# Mutating a minibinder against Chlamydiales dTTP/UTP pyrophosphatase

The target was dTTP/UTP pyrophosphatase from Chlamydiales.

Target sequence: MQSKPFILGSSSPRRKEILSQFNLSFTCLSPDFDEDSITFKNCPENYVKAIALGKAKSIQKNKKKSIIIASDTTVYFRKKVFSKPKNKEQACSFLRTLSGKWHRVYSSVTCFNGKRFYTFCEETKVLFNDLSEKQIQFYVENFNCLDKAGAYMAQLPGAIIVKKIDGCFYNVMGLPINTLDKALKKAGISLWSA

Starting binder: GMSPAERELTRRANAEGRKLLKMIQFWARKMRENAATASPEEMDGWAREQNKYLQQFFALMGMGRLSGELKQQTLDAMVMSHEAMKENERRQ

Predicted complex (target, then binder):
Amino acid sequence: MQSKPFILGSSSPRRKEILSQFNLSFTCLSPDFDEDSITFKNCPENYVKAIALGKAKSIQKNKKKSIIIASDTTVYFRKKVFSKPKNKEQACSFLRTLSGKWHRVYSSVTCFNGKRFYTFCEETKVLFNDLSEKQIQFYVENFNCLDKAGAYMAQLPGAIIVKKIDGCFYNVMGLPINTLDKALKKAGISLWSA
Amino acid sequence: GMSPAERELTRRANAEGRKLLKMIQFWARKMRENAATASPEEMDGWAREQNKYLQQFFALMGMGRLSGELKQQTLDAMVMSHEAMKENERRQ
């Protein structure tokens, strides 16, 4: 078994859990990158790609020869990005805004292969059920929404508010599998290695 | 549309989901109807029973075939039991 080791530059339990389903050698480090330093300028793809790149660079400073994978995820609706809500009231506002409507989730993956950075992005469309105010308040009170873009989780049980997904489920969870495979290949790593 | 085989899989999943929903709703109503008078231990026991069916529903939901309406009804039952637990706590 000859998977090259790499660093997952993420503190997300969801991303670690997804990667752990594959036969890969990796360790996790938390990136030291100020995401607020990247301003949204009407392009969710460029926005989320810039953040993933920034995260990878923050780790690369102290791990100059290591293979590094970093990722970022944002929710986009009607010309706005929906980052992590600052509090429960904002989380309710996000869910109320997205209720009954299609929105888009963008996840990016940056690979540093020991020499160069490569950054990819994937879009997935998500439709929410029509949500009552009681359902919104229940959701925010009973799920940990404050650490998630758009104030929701696509994994069970939080997926109960999602009516339909058009695209990659793992993109919505924050680590798109096909895009990850493309990124890892830049470092000579296959998702499907034995 | 869906192929006949896919339609049948979806029909079976939703039929099973509706059976689970009936049990989830039963326990939610039990909790609501008794919230004012039940002990915390009784409420916890009923919540644990509901959770057995919720876990099966969530596993079934993971197959991606359940209707939005069925998921909505299940979320309503979860809200009902949550509100019942809050009412019971206030009375302690």

All structures and effects on binding described here came from computation, not from experiment.

## 1. H82→Y

The first candidate, H82→Y in the binder's third helix, was predicted to improve binding and became the working design. Histidine had rested against target F138 and hydrogen-bonded to target E141. Tyrosine gave up that bond but lay against both F138 and N142, suggesting that a larger ring covering more surface was worth the trade.

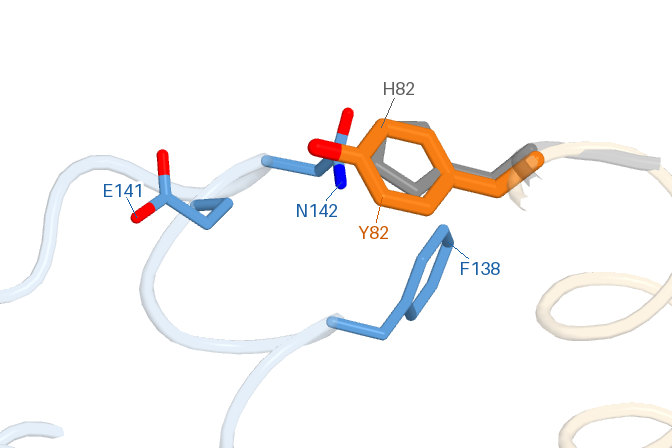
H82→Y, with the old side chain in gray, the new one in orange, and target F138, E141 and N142 in blue. Dashes in these pictures mark polar contacts in a single prediction; the text goes by what most predictions agree on, which may be fewer bonds.

## 2. K52→R

With K52→R in helix 2, predicted affinity stayed about level, and lysine was kept. Neither of these positively charged side chains made a lasting contact with the target.

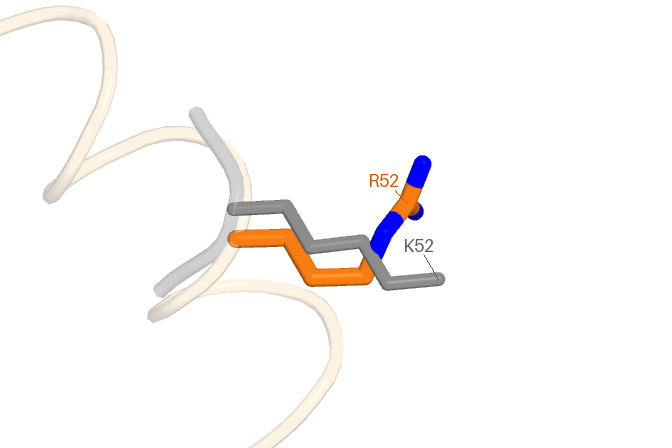
K52→R, with no target residue near enough to show.

## 3. F58→L

The modelled interaction got weaker with F58→L, also in helix 2, so the mutation was dropped. Leucine still met target P157, as phenylalanine had, but binder K71 lost its contact with target I160. Aromatic rings stack well on proline, and the smaller leucine may have supported this part of the interface less well.

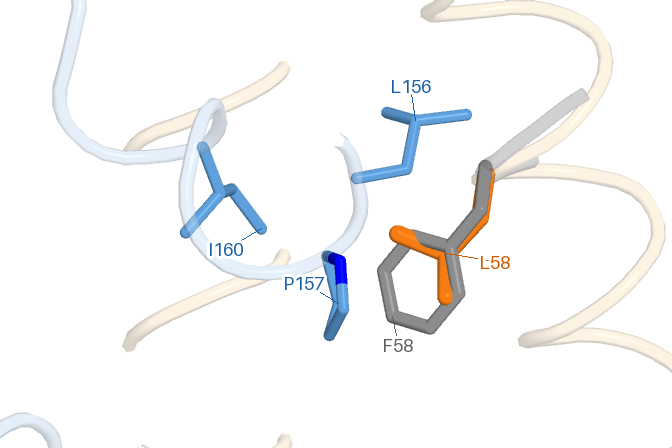
F58→L beside target L156, P157 and I160.

## 4. K71→R

K71→R in helix 3 underperformed the working design in silico and was set aside. Lysine had lain along target I160 and hydrogen-bonded to the backbone of target V162. Arginine only grazed these and nearby residues, while binder M61 lost touch with target A159. The charge was unchanged, so the bulkier tip was probably a poor fit.

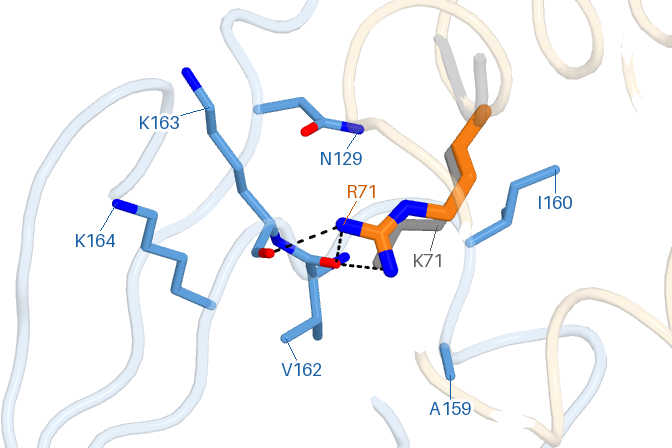
K71→R among target residues including N129, I160, V162 and K163.

## 5. Q50→F

Placing an aromatic ring in helix 2 through Q50→F made no real difference to predicted binding. Neither side chain engaged the target consistently, and glutamine stayed.

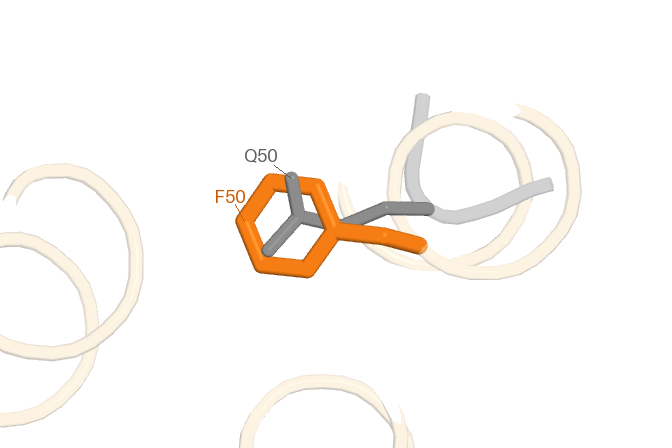
Q50→F, with no target residue within drawing range.

## 6. L75→D

Predicted affinity fell sharply with L75→D in helix 3, which was discarded. Leucine had nestled among target Q135, F138 and I160. The aspartate version could not be placed reliably, so its contacts are unknown, but burying a charge in such a greasy site was the likely problem.

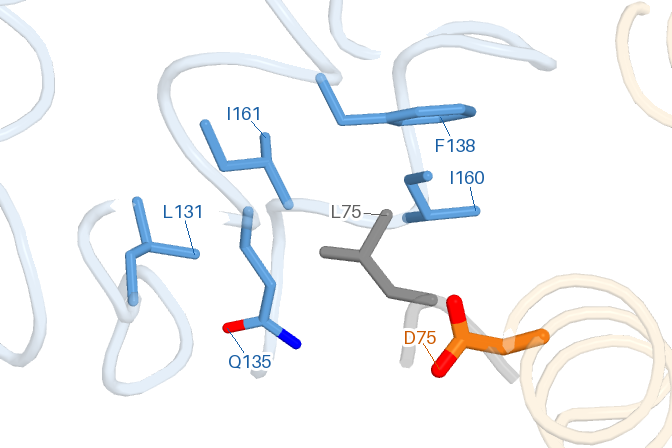
L75→D facing target L131, Q135, F138, I160 and I161.

## 7. K71→P

K71→P was predicted to impair binding, and lysine remained. Proline could not donate the hydrogen bond to target V162 and only brushed target I160. Binder M61 also parted from target A159, and binder Q72 lost its bond to target Q135. Proline's rigid backbone may have shifted helix 3, adding to the cost of removing lysine.

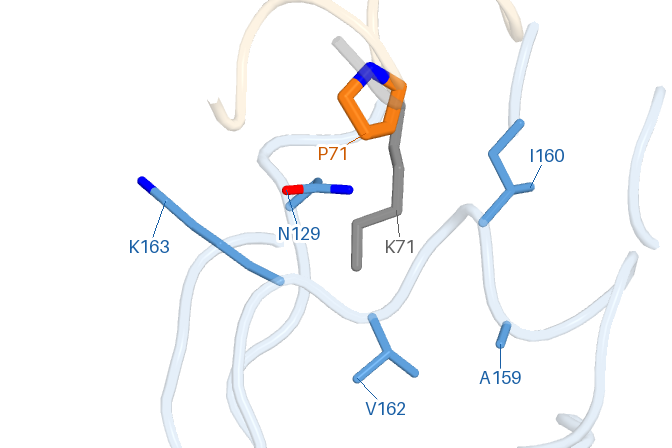
K71→P near target A159, I160 and V162.

## 8. Q72→N

The modelled interaction got much stronger with Q72→N in helix 3, and this mutation joined Y82 in the working design. Like glutamine, asparagine hydrogen-bonded to target Q135 and the backbone of target D130. It also settled against target N129, and new backbone hydrogen bonds linked binder N72 to target Q135 and binder G68 to target N129. A side chain shorter by one carbon may have let the helix sit closer.

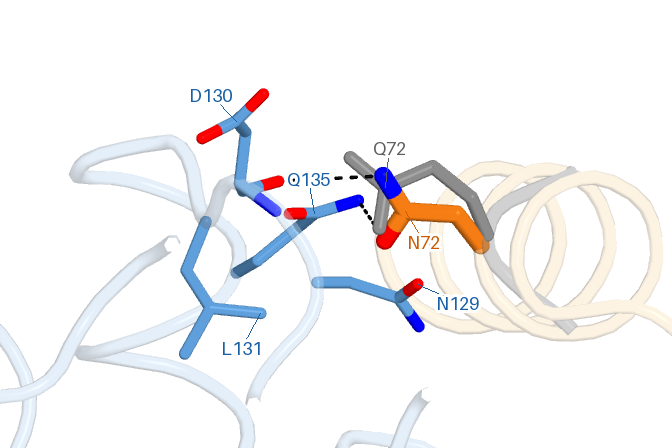
Q72→N with target N129, D130, L131 and Q135.

## 9. Y82→N

Y82→N lowered predicted affinity and was not carried forward. Asparagine kept the contact with target F138 but lost the one with target N142, probably because it was too small to span them as tyrosine had.

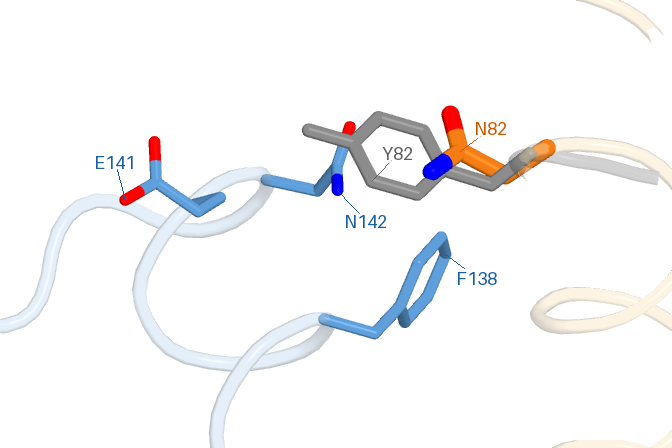
Y82→N beside target F138, E141 and N142.

## 10. Y82→R

The next candidate, Y82→R, underperformed in silico, leaving tyrosine in place. Arginine touched target F138 but not N142, and a new salt bridge between binder K86 and target E141 did not make up the difference. Length alone apparently could not replace the ring.

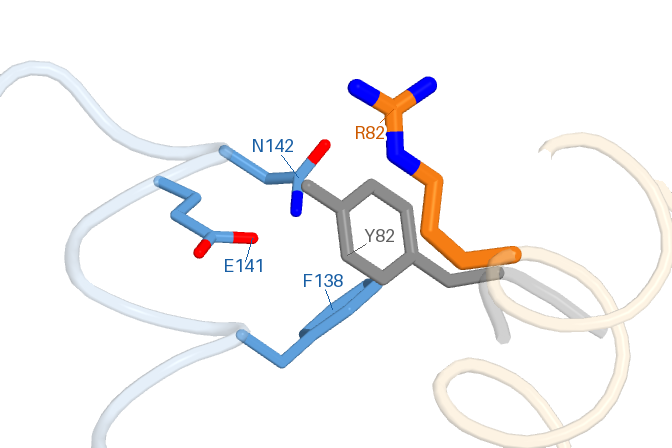
Y82→R opposite target F138, E141 and N142.

## 11. L75→I

Swapping leucine for its isomer, L75→I, weakened the modelled interaction, so leucine was retained. Isoleucine still reached target Q135 and I160 but missed F138. Binder G68 also lost its bond to target N129, and binder E83 no longer leaned on target K134. With hydrophobicity nearly unchanged, branching next to the backbone was the likely cause.

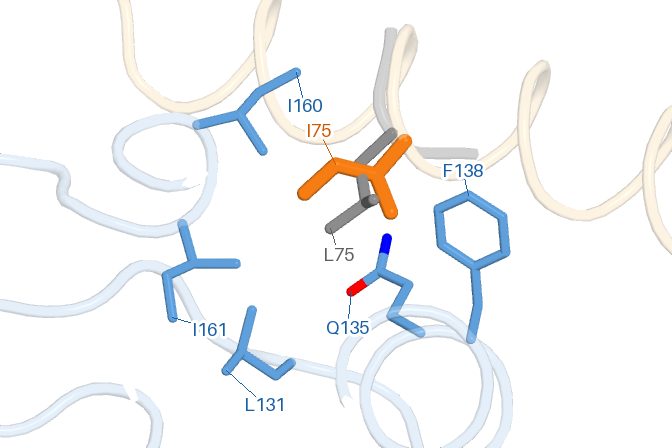
L75→I among target L131, Q135, F138, I160 and I161.

## 12. Y82→L

Y82→L was predicted to impair binding severely and was rejected. Leucine held on to target F138 and lost N142, so hydrophobicity alone seemed insufficient here. The contacts do not explain why the drop was larger than with asparagine or arginine.

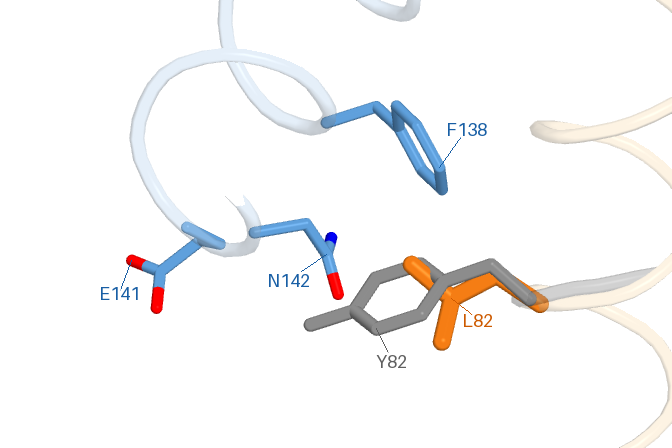
Y82→L alongside target F138, E141 and N142.

## 13. G68→E

With G68→E in helix 3, predicted affinity fell steeply, and glycine stayed. Glutamate touched target N129 and formed a salt bridge with target K163, but it also sat near the negative charge of target D130. Glycine's backbone bond to N129 disappeared, as did binder N72's bond to D130 and the contacts of binder M61 and K71 with target A159 and I160, respectively. Crowding and repulsion probably outweighed the new ion pair.

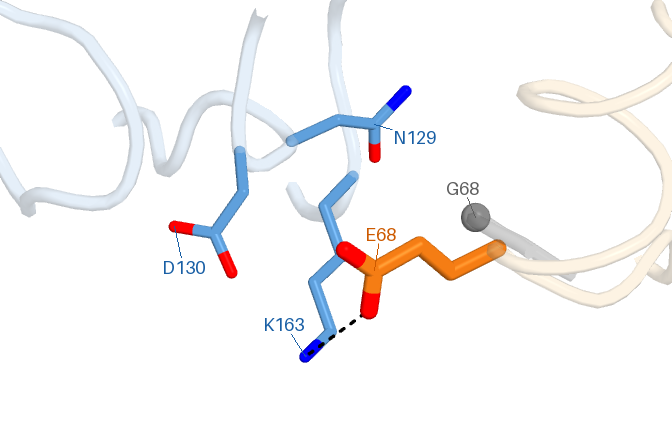
G68→E near target N129, D130 and K163.

## 14. L75→Y

L75→Y underperformed by a wide margin in silico and was not kept. Tyrosine retained leucine's partners, reached target I161, and hydrogen-bonded to the target backbone at Q135 and Y139. However, binder M61 came away from target P157 and A159, and binder K71 from target I160. The large ring seems to have gained its own contacts by prying its neighbours loose.

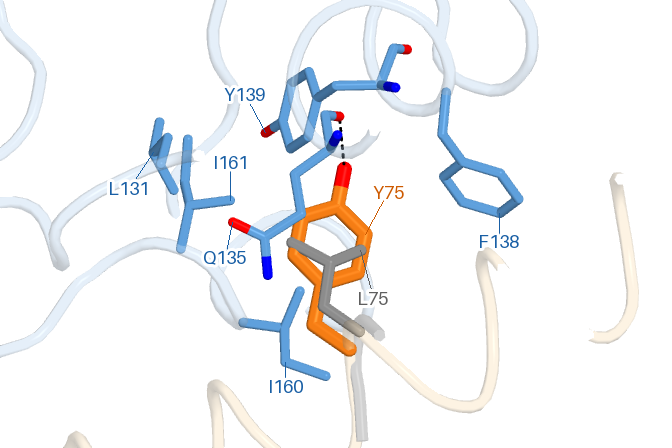
L75→Y among target residues including Q135, F138, Y139, I160 and I161.

## 15. R18→E

Reversing a charge in helix 1 with R18→E left the modelled interaction about as strong as before. Neither residue had a stable partner on the target, and the working design kept arginine.

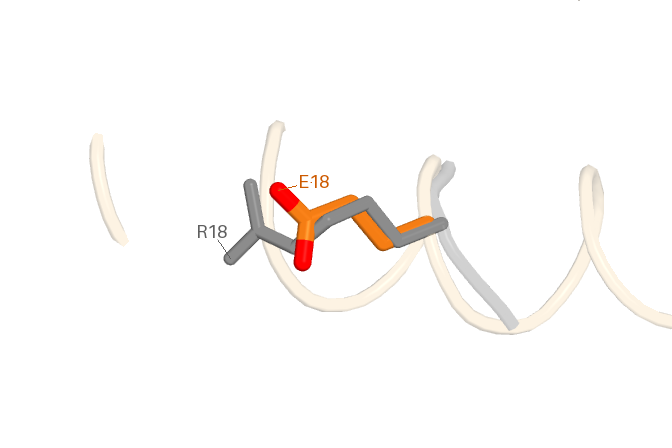
R18→E, with no target residue close enough to appear.

## 16. E83→Q

Predicted affinity hardly moved with E83→Q in helix 3, so glutamate remained. It had lain against target K134 and formed a salt bridge with it, whereas glutamine only skimmed that lysine. The ion pair apparently added little, as is common where water competes for the charges.

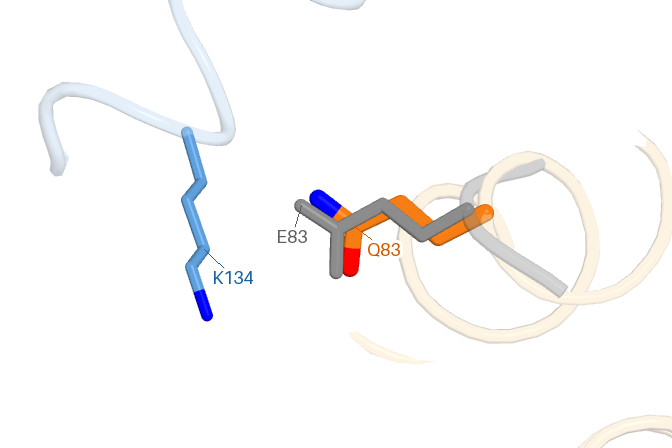
E83→Q next to target K134.

## 17. Y82→F

Y82→F performed on a par with the working design in silico and was not adopted. Phenylalanine covered target F138 and N142 just as tyrosine did, which pointed to the ring, more than the hydroxyl, as the useful part.

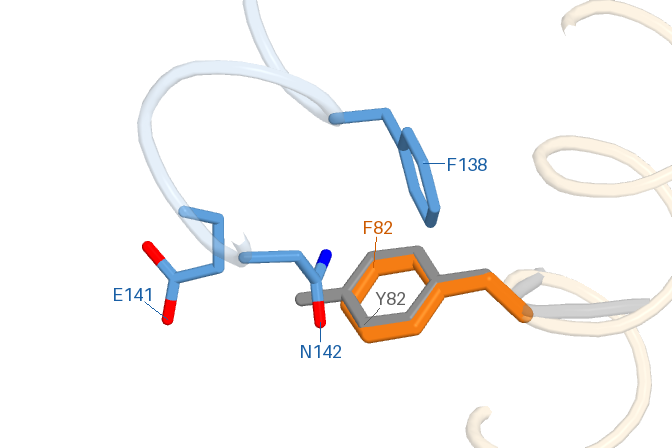
Y82→F with target F138, E141 and N142.

## 18. N72→V

N72→V was predicted to leave binding about the same, and asparagine stayed. Valine kept the contact with target N129 but lost the hydrogen bonds to target D130 and Q135, along with binder G68's bond to N129. The earlier gain over glutamine therefore probably owed more to a compact side chain fitting against N129 than to added hydrogen bonds.

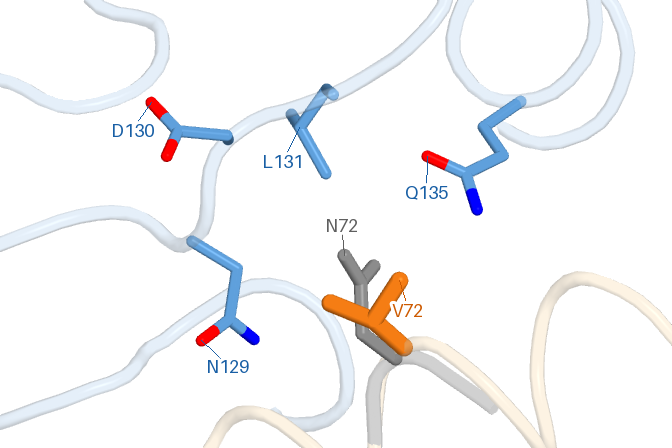
N72→V beside target N129, D130, L131 and Q135.

## The final design

The best design overall carried H82→Y/Q72→N. Its predicted binding was far stronger than that of the starting binder, and its interface was modelled with confidence.

Final binder: GMSPAERELTRRANAEGRKLLKMIQFWARKMRENAATASPEEMDGWAREQNKYLQQFFALMGMGRLSGELKNQTLDAMVMSYEAMKENERRQ

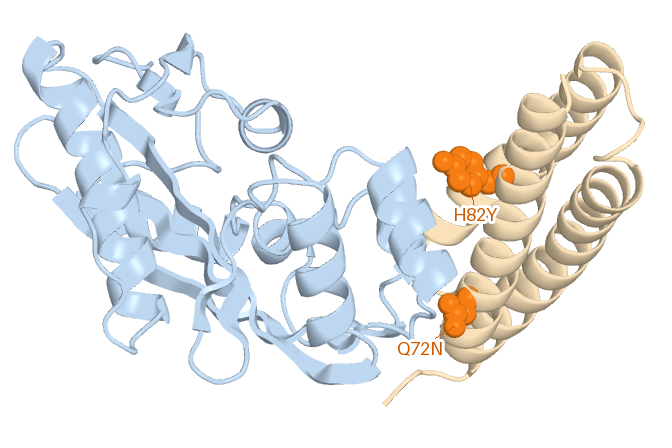
The final complex, with the target in pale blue, the binder in pale orange, and the side chains from H82→Y/Q72→N as orange spheres.

## What this target wants from a binder

The predictions favored a binder that laid helix 3 across target Q135, F138 and I160, with helix 2 covering the area around target P157. At the centre, binder position 75 did best as leucine, ahead of a charged residue, an isomer and a larger ring. Position 82 called for a six-membered aromatic ring, tyrosine or phenylalanine, spanning target F138 and N142. Position 72 favored a compact residue, asparagine or valine, against target N129.

Around these, the models preferred phenylalanine at binder position 58, glycine at 68, and lysine at 71, reaching the backbone of target V162. Binder M61, T74, D76, M78 and V79 also lined the interface but were never varied. The mutations at 18, 50 and 52, away from the target, made little difference, as did removing the salt bridge at 83.

The predictions argued against non-aromatic residues at 82, arginine or proline at 71, and an acidic side chain at 68 beside target D130. More broadly, they favored a snug fit over extra hydrogen bonds or salt bridges gained at the expense of existing packing.